Biochemist: An arginine on one helix of the target meets acidic side chains from both antibody chains in the starting model. The target is a Staphylococcus envelope stress response protein of the Asp23/Gls24 family, and the binder is an antibody Fv.

The target sequence is: MVKISEQAQTNLGEIEISTEVIARTVSIATSQIEGLHGHFKELKNADFDAITPRQLNKGLRISIDNNSVYIDIYCAFEYGVNIAETAKNIQQTVYNSLKSLTSIEPEQINIHISHIATKQVNNNK

The starting Fv is: VH: EVQLVQSGAEVKKPGSSVKVSCKASGGTLREFDISWVRQAPGQGLEWMGGIVASFDLKNYAQKFQGRVTITADESTSTAYMELSSLRSEDTAVYYCARQDDDNPEFDIWGQGTLVTVSS VL: NFMLTQPHSVSESPGKTVTISCTRSSGSIEINDLYWYQQRPGSAPTTVIYRYTKRPSGVPDRFSGSIDSSSNSASLTISGLKTEDEADYYCQSDDFFSNTEVFGGGTKLTVL

The predicted pose of the binder on its target:
């Protein structure tokens, strides 16, 4: 749980955000980025309410230390994308989505690029 | 249909290591996760660790941390589990099993690999 | 980090109904998905229930799953017991906080 009472500027008690809400926000935001391959590319068109807890947590590690949020995102990129620019776009989009939807300002958003997909030939679509 | 085919039974001495293979046929390894689950004679199923092959992201049960190494070779669609510093308590059947986004349960299991550790 | 606890053994007569419980030690049973596996001697496990209540194709409808939030448990119910149902049964759930998988201790079902 992460407390956001100060960020939300409330005096009516405490507001706490679960790790599940954070994971859902991060995964959906990441999937919006163009140039991703595999899991996050497939999440892009998924029905939000049909996504399972396993799908939301795939490629994602969230750590909470002293109410600070640390996010690690594991992903693959399509052939030919600008790696640094794409990684920065993920960071920006995830940060903005978390702040907008939950008032959480994550301490770190680390992008781990596992591989670059080979150039895809559209044989069996 | 995807199948998981494991390497054959092994007899090992205490203190040695074993490496069990798990080859996926009828599909590609990067599209699903592989876990390793063992079962000692007369005992229950025990999860050892797993790999998200598409990300080379590995997770291990705390009990096996430091003794188990899980790897995958996507070019051969084969996952591996290596267990070091073997003891007689490690005598078990070792299974690989898959999960994926559409089948989040362990829906396909390998045939199992008997590893016998005896002096 | 949680445990799943199952009774060690259950027995019942053919044609009767048996229920096998799976109790989670910490955190809600409802947070993570839960699965049930059947294992016959000498064979790999096979899925009989996924996501608490759903049956894979080919699993008879006499197998059913349920949740009891007040006891923080899930249950596998087998009605119309047949001798071929004699097996070990395991519940399993993901632990997304630690990125691990948790199996229950298993239940030996004897059909007498």
């Amino acid at each position: 749980m992460v407390k956001i009472s100060e960020q939300a500027q409330t005096n009516l008690g405490e507001i706490e955000i679960s790790t599940e809400v954070i994971a859902r926000t991060v995964s959906i935001a990441t999937s919006q980025i163009e140039g991703l391959h595999g899991h996050f590319k497939e999440l892009k068109n998924a029905d939000f309410d049909a996504i399972t807890p396993r799908q939301l947590n795939k490629g994602l590690r969230i750590s909470i230390d002293n109410n600070s949020v640390y996010i690690d995102i594991y992903c693959a990129f399509e052939y030919g994308v600008n790696i640094a620019e794409t990684a920065k776009n993920i960071q920006q989009t995830v940060y903005n989505s978390l702040k907008s939807l939950t008032s959480i300002e994550p301490e770190q958003i680390n992008i781990h690029i596992s591989h670059i997909a080979t150039k895809q030939v559209n044989n069996n679509k | 249909e995807v199948q998981l085919v494991q390497s054959g039974a092994e007899v090992k001495k205490p203190g040695s290591s074993v490496k069990v293979s798990c080859k996926a046929s009828g599909g590609t390894l990067r599209e699903f996760d592989i876990s390793w689950v063992r079962q000692a004679p007369g005992q229950g199923l025990e999860w050892m660790g797993g790999i998200v092959a598409s990300f080379d992201l590995k997770n291990y049960a705390q009990k096996f941390q430091g003794r188990v190494t899980i790897t995958a070779d996507e070019s051969t669609s084969t996952a591996y589990m290596e267990l070091s510093s073997l003891r007689s308590e490690d005598t078990a059947v070792y299974y690989c099993a898959r999960q994926d986004d559409d089948n989040p349960e362990f829906d396909i299991w390998g045939q199992g690999t008997l590893v016998t550790v005896s002096s | 980090n949680f445990m799943l606890t199952q009774p060690h053994s259950v027995s019942e007569s053919p044609g009767k109904t048996v229920t096998i419980s799976c109790t989670r030690s910490s955190g809600s049973i409802e947070i993570n998905d839960l699965y049930w596996y059947q294992q016959r001697p000498g064979s790999a496990p096979t899925t009989v229930i996924y996501r608490y209540t759903k049956r894979p194709s080919g699993v008879p409808d006499r197998f059913s799953g349920s949740i009891d939030s007040s006891s923080n448990s899930a249950s596998l119910t087998i009605s119309g017991l047949k001798t071929e149902d004699e097996a070990d049964y395991y519940c399993q759930s993901d632990d997304f906080f630690s990125n691990t998988e948790v199996f229950g201790g298993g239940t030996k079902l004897t059909v007498l």

How do they fit together?

Structural biologist: All the structures and outcomes here are computed predictions, untested by experiment. Numbering runs sequentially along each chain, and binder residues carry a VH or VL label. That arginine, target Arg54, forms salt bridges with VH Asp33, VL Asp94 and VL Glu101. Nearby, CDR-H2 lies against target Gly59 and Tyr74.

Biochemist: The first step pairs VH L57M with VL N99H. What happens?

Structural biologist: It ranks better and becomes the best design so far. VH Leu57 rests only on target Tyr74, whereas the longer, flexible methionine also reaches Gly59 and Arg61. VL Asn99 merely grazes the target, but histidine sits against target Asn57 and hydrogen-bonds to the Leu60 backbone. Either mutation could be responsible.

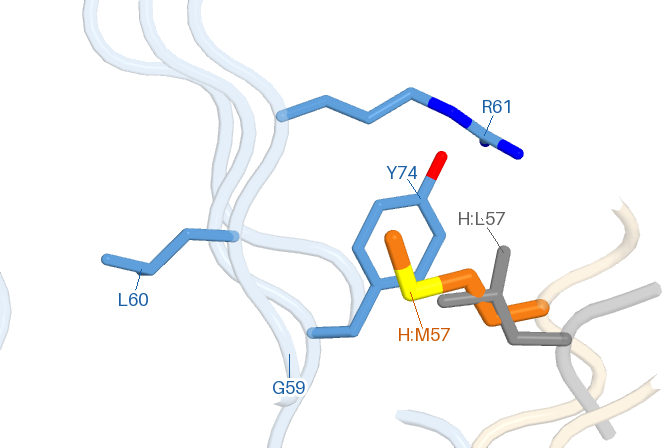
VH L57M, with the old side chain in gray, the new in orange, and target Gly59, Leu60, Arg61 and Tyr74 in blue. Throughout, dashed lines are the polar contacts of just the one model drawn; only those that persist from model to model count as bonds in the text.

Biochemist: What does adding VH S54E do?

Structural biologist: It is predicted to strengthen binding, and is carried forward. Serine makes backbone hydrogen bonds to target Ser114 and His115. Glutamate keeps the former, lies against target His39, hydrogen-bonds to its backbone and forms a salt bridge with target Lys58. Its reach and negative charge probably both suit this spot.

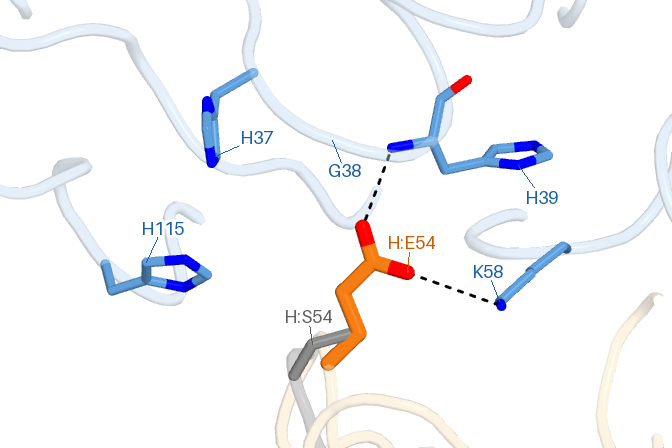
VH S54E beside target His37, Gly38, His39, Lys58 and His115.

Biochemist: And VH R30G with VH P104A?

Structural biologist: The ranking hardly moves, so neither is kept. VH Arg30 leans on target His115 and hydrogen-bonds to it, while glycine makes no lasting contact, which suggests that interaction is dispensable. At VH 104, proline and alanine both just brush target Arg54.

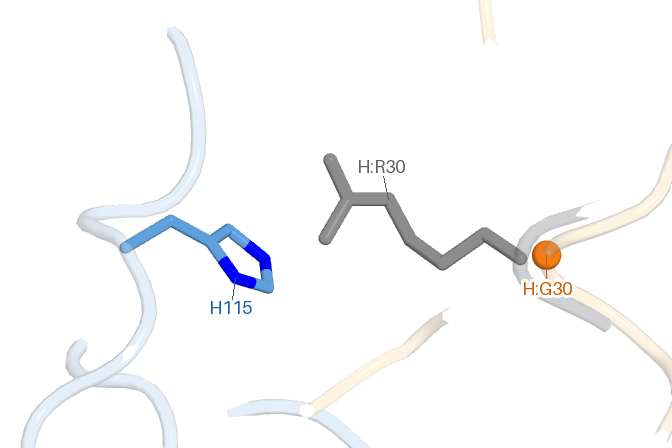
VH R30G near target His115.

Biochemist: How about VH E54I together with VH M57F?

Structural biologist: That design is expected to be a weaker binder and is dropped. Isoleucine touches target His115 but cannot make glutamate's polar bonds to target His39 and Lys58. Phenylalanine trades target Gly59 for Leu60. The lost polar bonds are a plausible cause, though the mutations aren't separated.

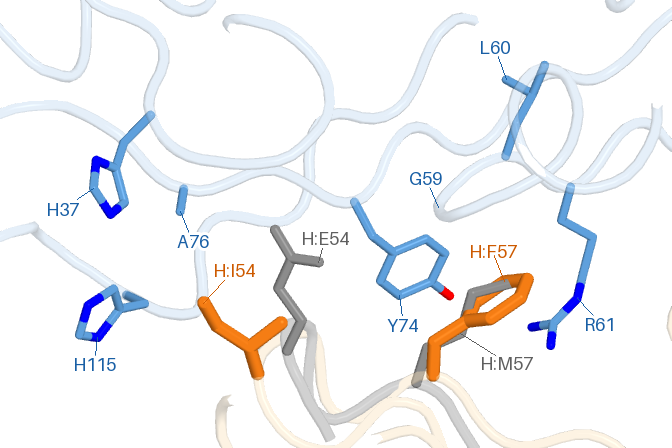
VH E54I and M57F among target His37, Gly59, Leu60, Arg61, Tyr74 and His115.

Biochemist: What about VH F55W alone?

Structural biologist: It ranks worse, so phenylalanine stays. VH Phe55 nestles among target His39, Lys58, Gly59, Tyr74 and Cys75. Tryptophan retains these and adds Ser114, but VH Glu54 loses its salt bridge to target Lys58. The larger ring may be crowding its neighbor.

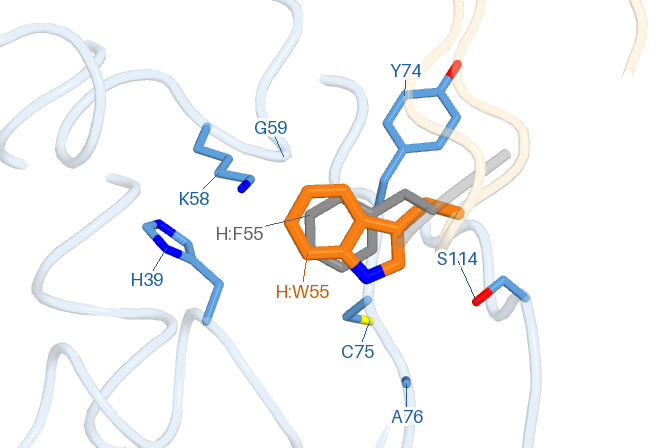
VH F55W amid target His39, Lys58, Gly59, Tyr74, Cys75 and Ser114.

Biochemist: And VH F55T, combined with VH R30N?

Structural biologist: By the model, this is less likely to bind than the best design so far. Of phenylalanine's partners, threonine retains only target Tyr74, and VH Asn30 lets go of target His115. Since losing VH Arg30 is tolerated earlier, I suspect the small, polar threonine leaves too much surface uncovered.

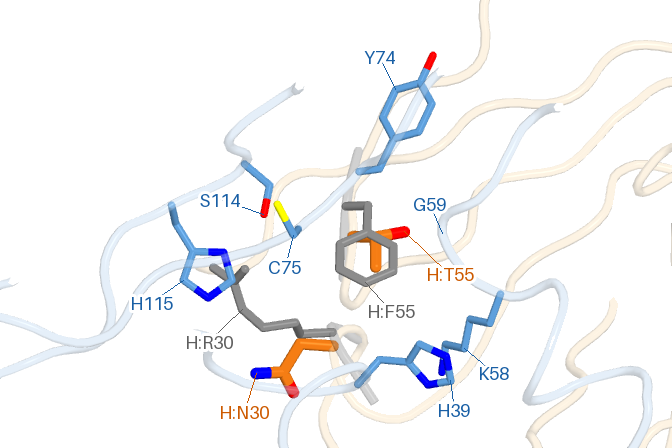
VH F55T and R30N with target His39, Lys58, Tyr74, Cys75 and His115.

Biochemist: What comes of VH R30K plus VH M57L?

Structural biologist: Predicted binding is about the same, and the pair is not adopted. Lysine doesn't hold target His115, and leucine falls back to target Tyr74 alone. Backbone hydrogen bonds involving target Leu60 and Arg61 also disappear. The contacts don't explain why this costs so little, and it cautions against crediting methionine alone for the first step.

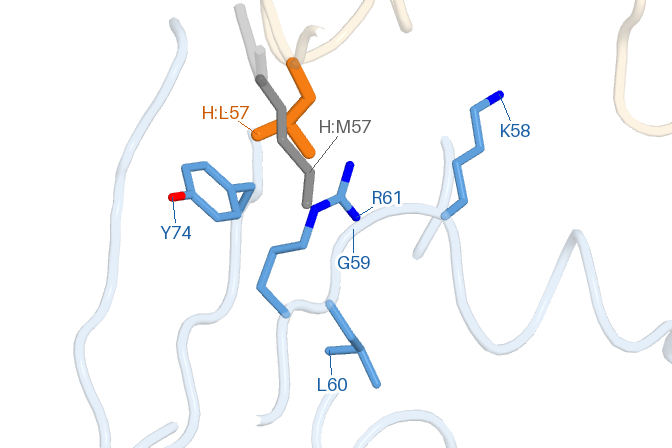
VH M57L next to target Lys58, Gly59, Leu60, Arg61 and Tyr74.

Biochemist: How does VH R30T with VH E54N fare?

Structural biologist: The pair is predicted to weaken binding and is set aside. Threonine loses target His115, like the other replacements there. Asparagine preserves the backbone bond to target Ser114 but, being shorter and neutral, misses His39 and Lys58. VH Asp33 picks up a salt bridge to that lysine, apparently without compensating. Again, glutamate looks useful.

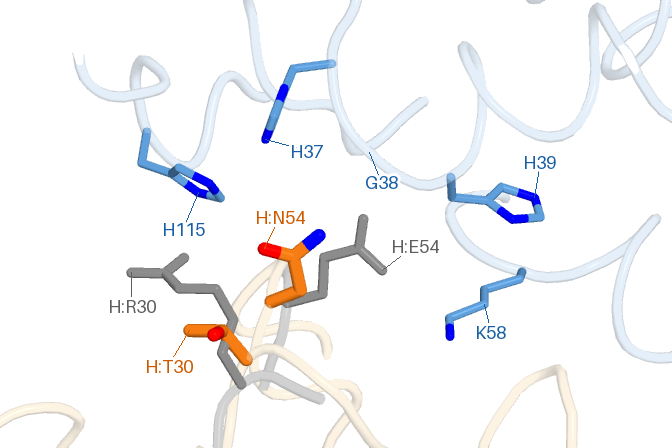
VH E54N and R30T with target His37, Gly38, His39, Lys58 and His115.

Biochemist: What about VH M57F alongside VL H99W?

Structural biologist: They rank worse than the best design so far. Phenylalanine contacts target Arg61 and Tyr74 but loses Gly59. Tryptophan keeps histidine's contacts and adds target Lys58. Both designs containing VH Phe57 fall behind, so a rigid ring may fit poorly there, although each carries another mutation.

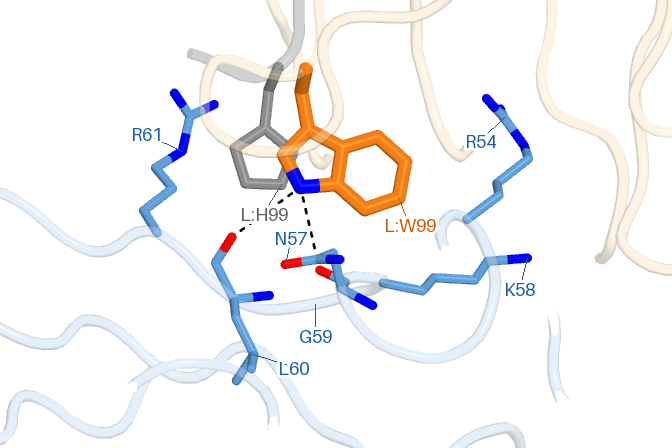
VL H99W beside target Arg54, Asn57, Lys58 and Leu60.

Biochemist: And VH F55L with VL F96I?

Structural biologist: This one is expected to be a stronger binder, and it becomes the best design so far. Leucine holds target Lys58, Tyr74 and Cys75 while giving up His39 and Gly59. Isoleucine covers target Pro53, Arg54 and Asn57, as the ring does. Meanwhile, VL Asp94 and VL Glu101 regain salt bridges to target Arg54. Smaller hydrophobic side chains may let the loops settle around the arginine, but neither mutation can take sole credit.

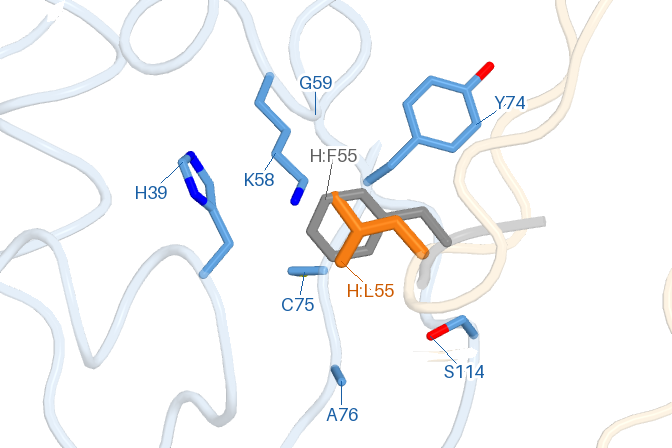
VH F55L amid target His39, Lys58, Gly59, Tyr74 and Cys75.

Biochemist: From there, what do VH D102E and VL F97Y do?

Structural biologist: The design ranks about level, so both are left behind. VH Asp102 has no stable partner on the target, and glutamate only skims target Gln55. At VL 97, either ring lies on target Thr19, Glu20 and Asn57, and the added hydroxyl brings no new contact.

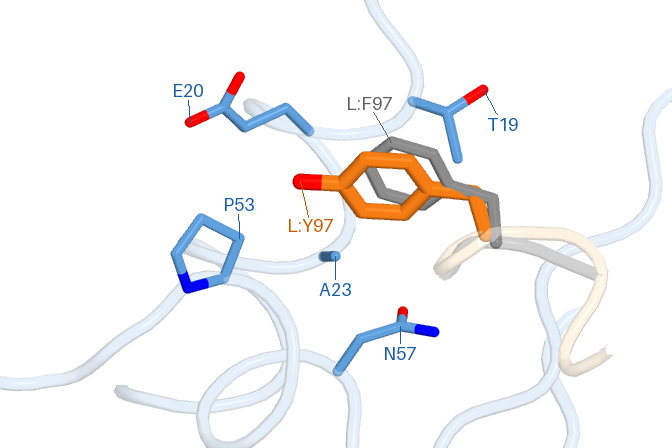
VL F97Y with target Thr19, Glu20, Ala23, Pro53 and Asn57.

Biochemist: How about VH M57T and VH P104E?

Structural biologist: Binding is predicted to weaken, and neither is retained. Glutamate keeps proline's contact with target Arg54 and adds a hydrogen bond to Thr52. Threonine, however, touches only target Tyr74. Leucine does the same without an evident penalty, so if threonine is responsible, its polarity or branching may matter more than the missing contacts.

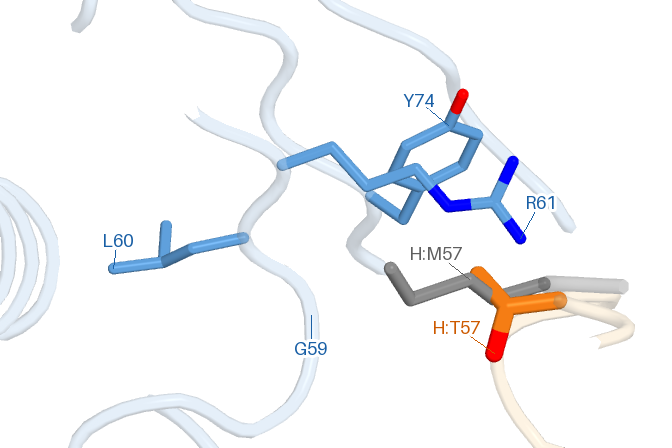
VH M57T near target Gly59, Leu60, Arg61 and Tyr74.

Biochemist: What happens with VH V52E plus VH N59W?

Structural biologist: It is far less likely to bind, by the model, and is discarded. Valine scarcely reaches target Lys58; glutamate presses against it without forming a salt bridge. Tryptophan rests on target Arg61 but loses asparagine's hydrogen bond to it. Burying an unpaired charge, replacing a polar bond with bulk, or both could explain the large drop.

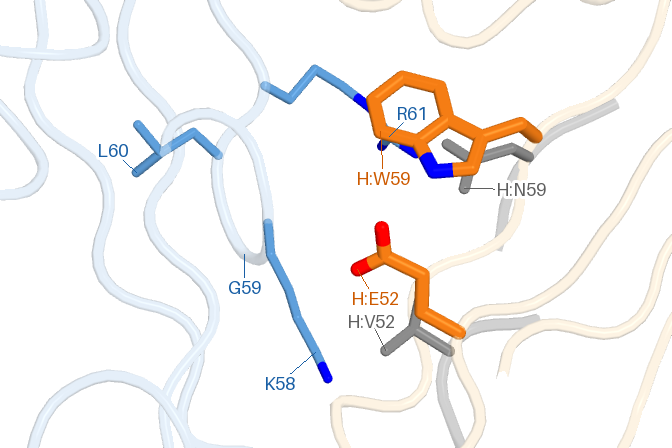
VH N59W and V52E with target Lys58, Gly59, Leu60 and Arg61.

Biochemist: And VL E101Y by itself?

Structural biologist: It ranks worse, so glutamate stays. The salt bridge with target Arg54 becomes a hydrogen bond from neutral tyrosine. Backbone bonds shift elsewhere too, with VL His99 gaining one to target Asn57 and VH Glu54 losing one to target Ser114. The simplest reading is that the arginine prefers a charged partner.

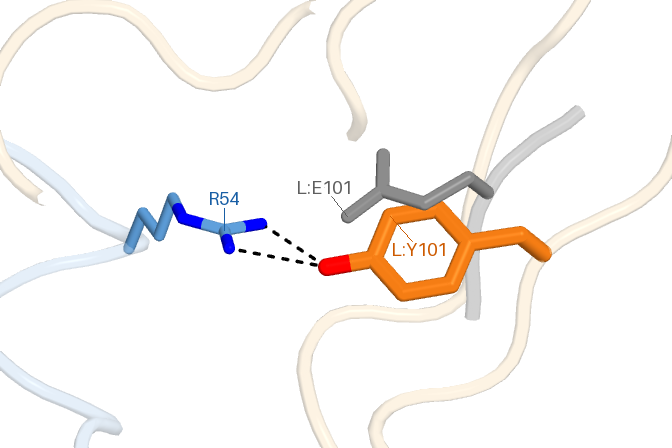
VL E101Y beside target Arg54.

Biochemist: What does the charge reversal VL E30R do?

Structural biologist: Expected binding is essentially unchanged, and the mutation isn't kept. Neither side chain makes a persistent target contact from this CDR-L1 position, which probably explains the indifference.

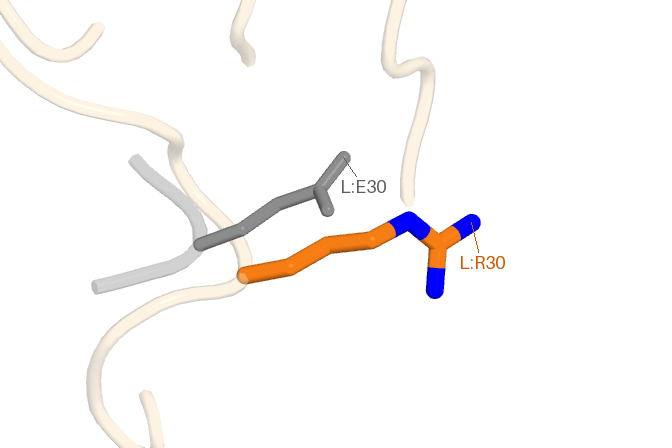
VL E30R, with no target residue near enough to be drawn.

Biochemist: And VH P104G?

Structural biologist: It ranks about the same, so proline stays. Glycine loses proline's contact with target Arg54, and the salt bridges from VL Asp94 and VL Glu101 go too. VH Asp101 pairs with the arginine instead, so one acidic partner may be able to stand in for others.

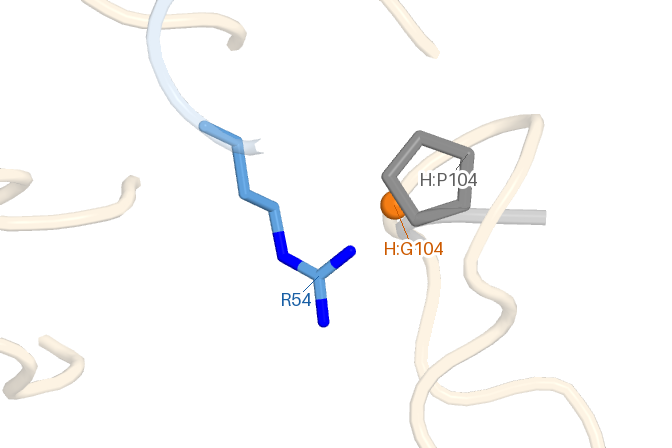
VH P104G near target Arg54.

Biochemist: Which design comes out best overall?

Structural biologist: The one carrying VH S54E, F55L and L57M with VL F96I and N99H. It ranks far better than the start, and its interface is predicted with confidence.

Its sequence is: VH: EVQLVQSGAEVKKPGSSVKVSCKASGGTLREFDISWVRQAPGQGLEWMGGIVAELDMKNYAQKFQGRVTITADESTSTAYMELSSLRSEDTAVYYCARQDDDNPEFDIWGQGTLVTVSS VL: NFMLTQPHSVSESPGKTVTISCTRSSGSIEINDLYWYQQRPGSAPTTVIYRYTKRPSGVPDRFSGSIDSSSNSASLTISGLKTEDEADYYCQSDDIFSHTEVFGGGTKLTVL

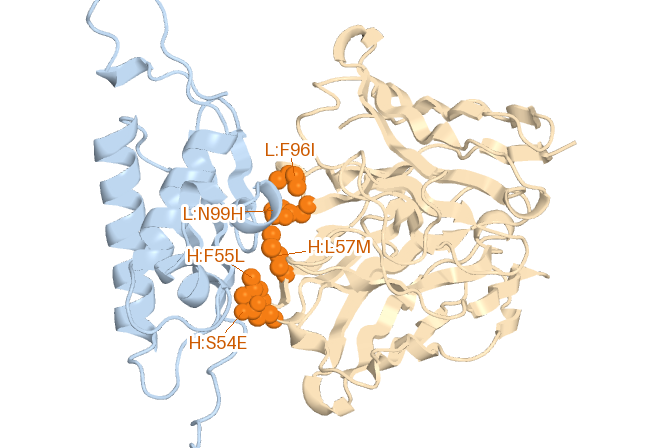
The whole final complex, with the target in pale blue, the binder in pale orange and the side chains that differ from the start as orange spheres.

Biochemist: So what does this target want from a binder?

Structural biologist: The predictions favor acidic partners for its basic residues: VH Asp33, VL Asp94 and VL Glu101 around target Arg54, and VH Asp101 at target Lys58. They also favor glutamate at VH 54, which in the final model still bonds to the target His39 backbone, though no longer to Lys58.

Beside target Tyr74, they lean toward medium-sized hydrophobic side chains, with leucine at VH 55 and methionine or leucine at VH 57. VH Asn59 supplies a hydrogen bond to target Arg61, while VL Ile96, Phe97 and His99 surround target Asn57. Several of these preferences rest on paired mutations.

VH 30, VH 102 and VL 30 appear tolerant, as does VH 104 toward small residues. The predictions argue against tryptophan at VH 55 and tyrosine at VL 101. With less certainty about individual blame, they also disfavor isoleucine or asparagine at VH 54, threonine at VH 55 or 57, phenylalanine at VH 57 and, most strongly, glutamate at VH 52 combined with tryptophan at VH 59.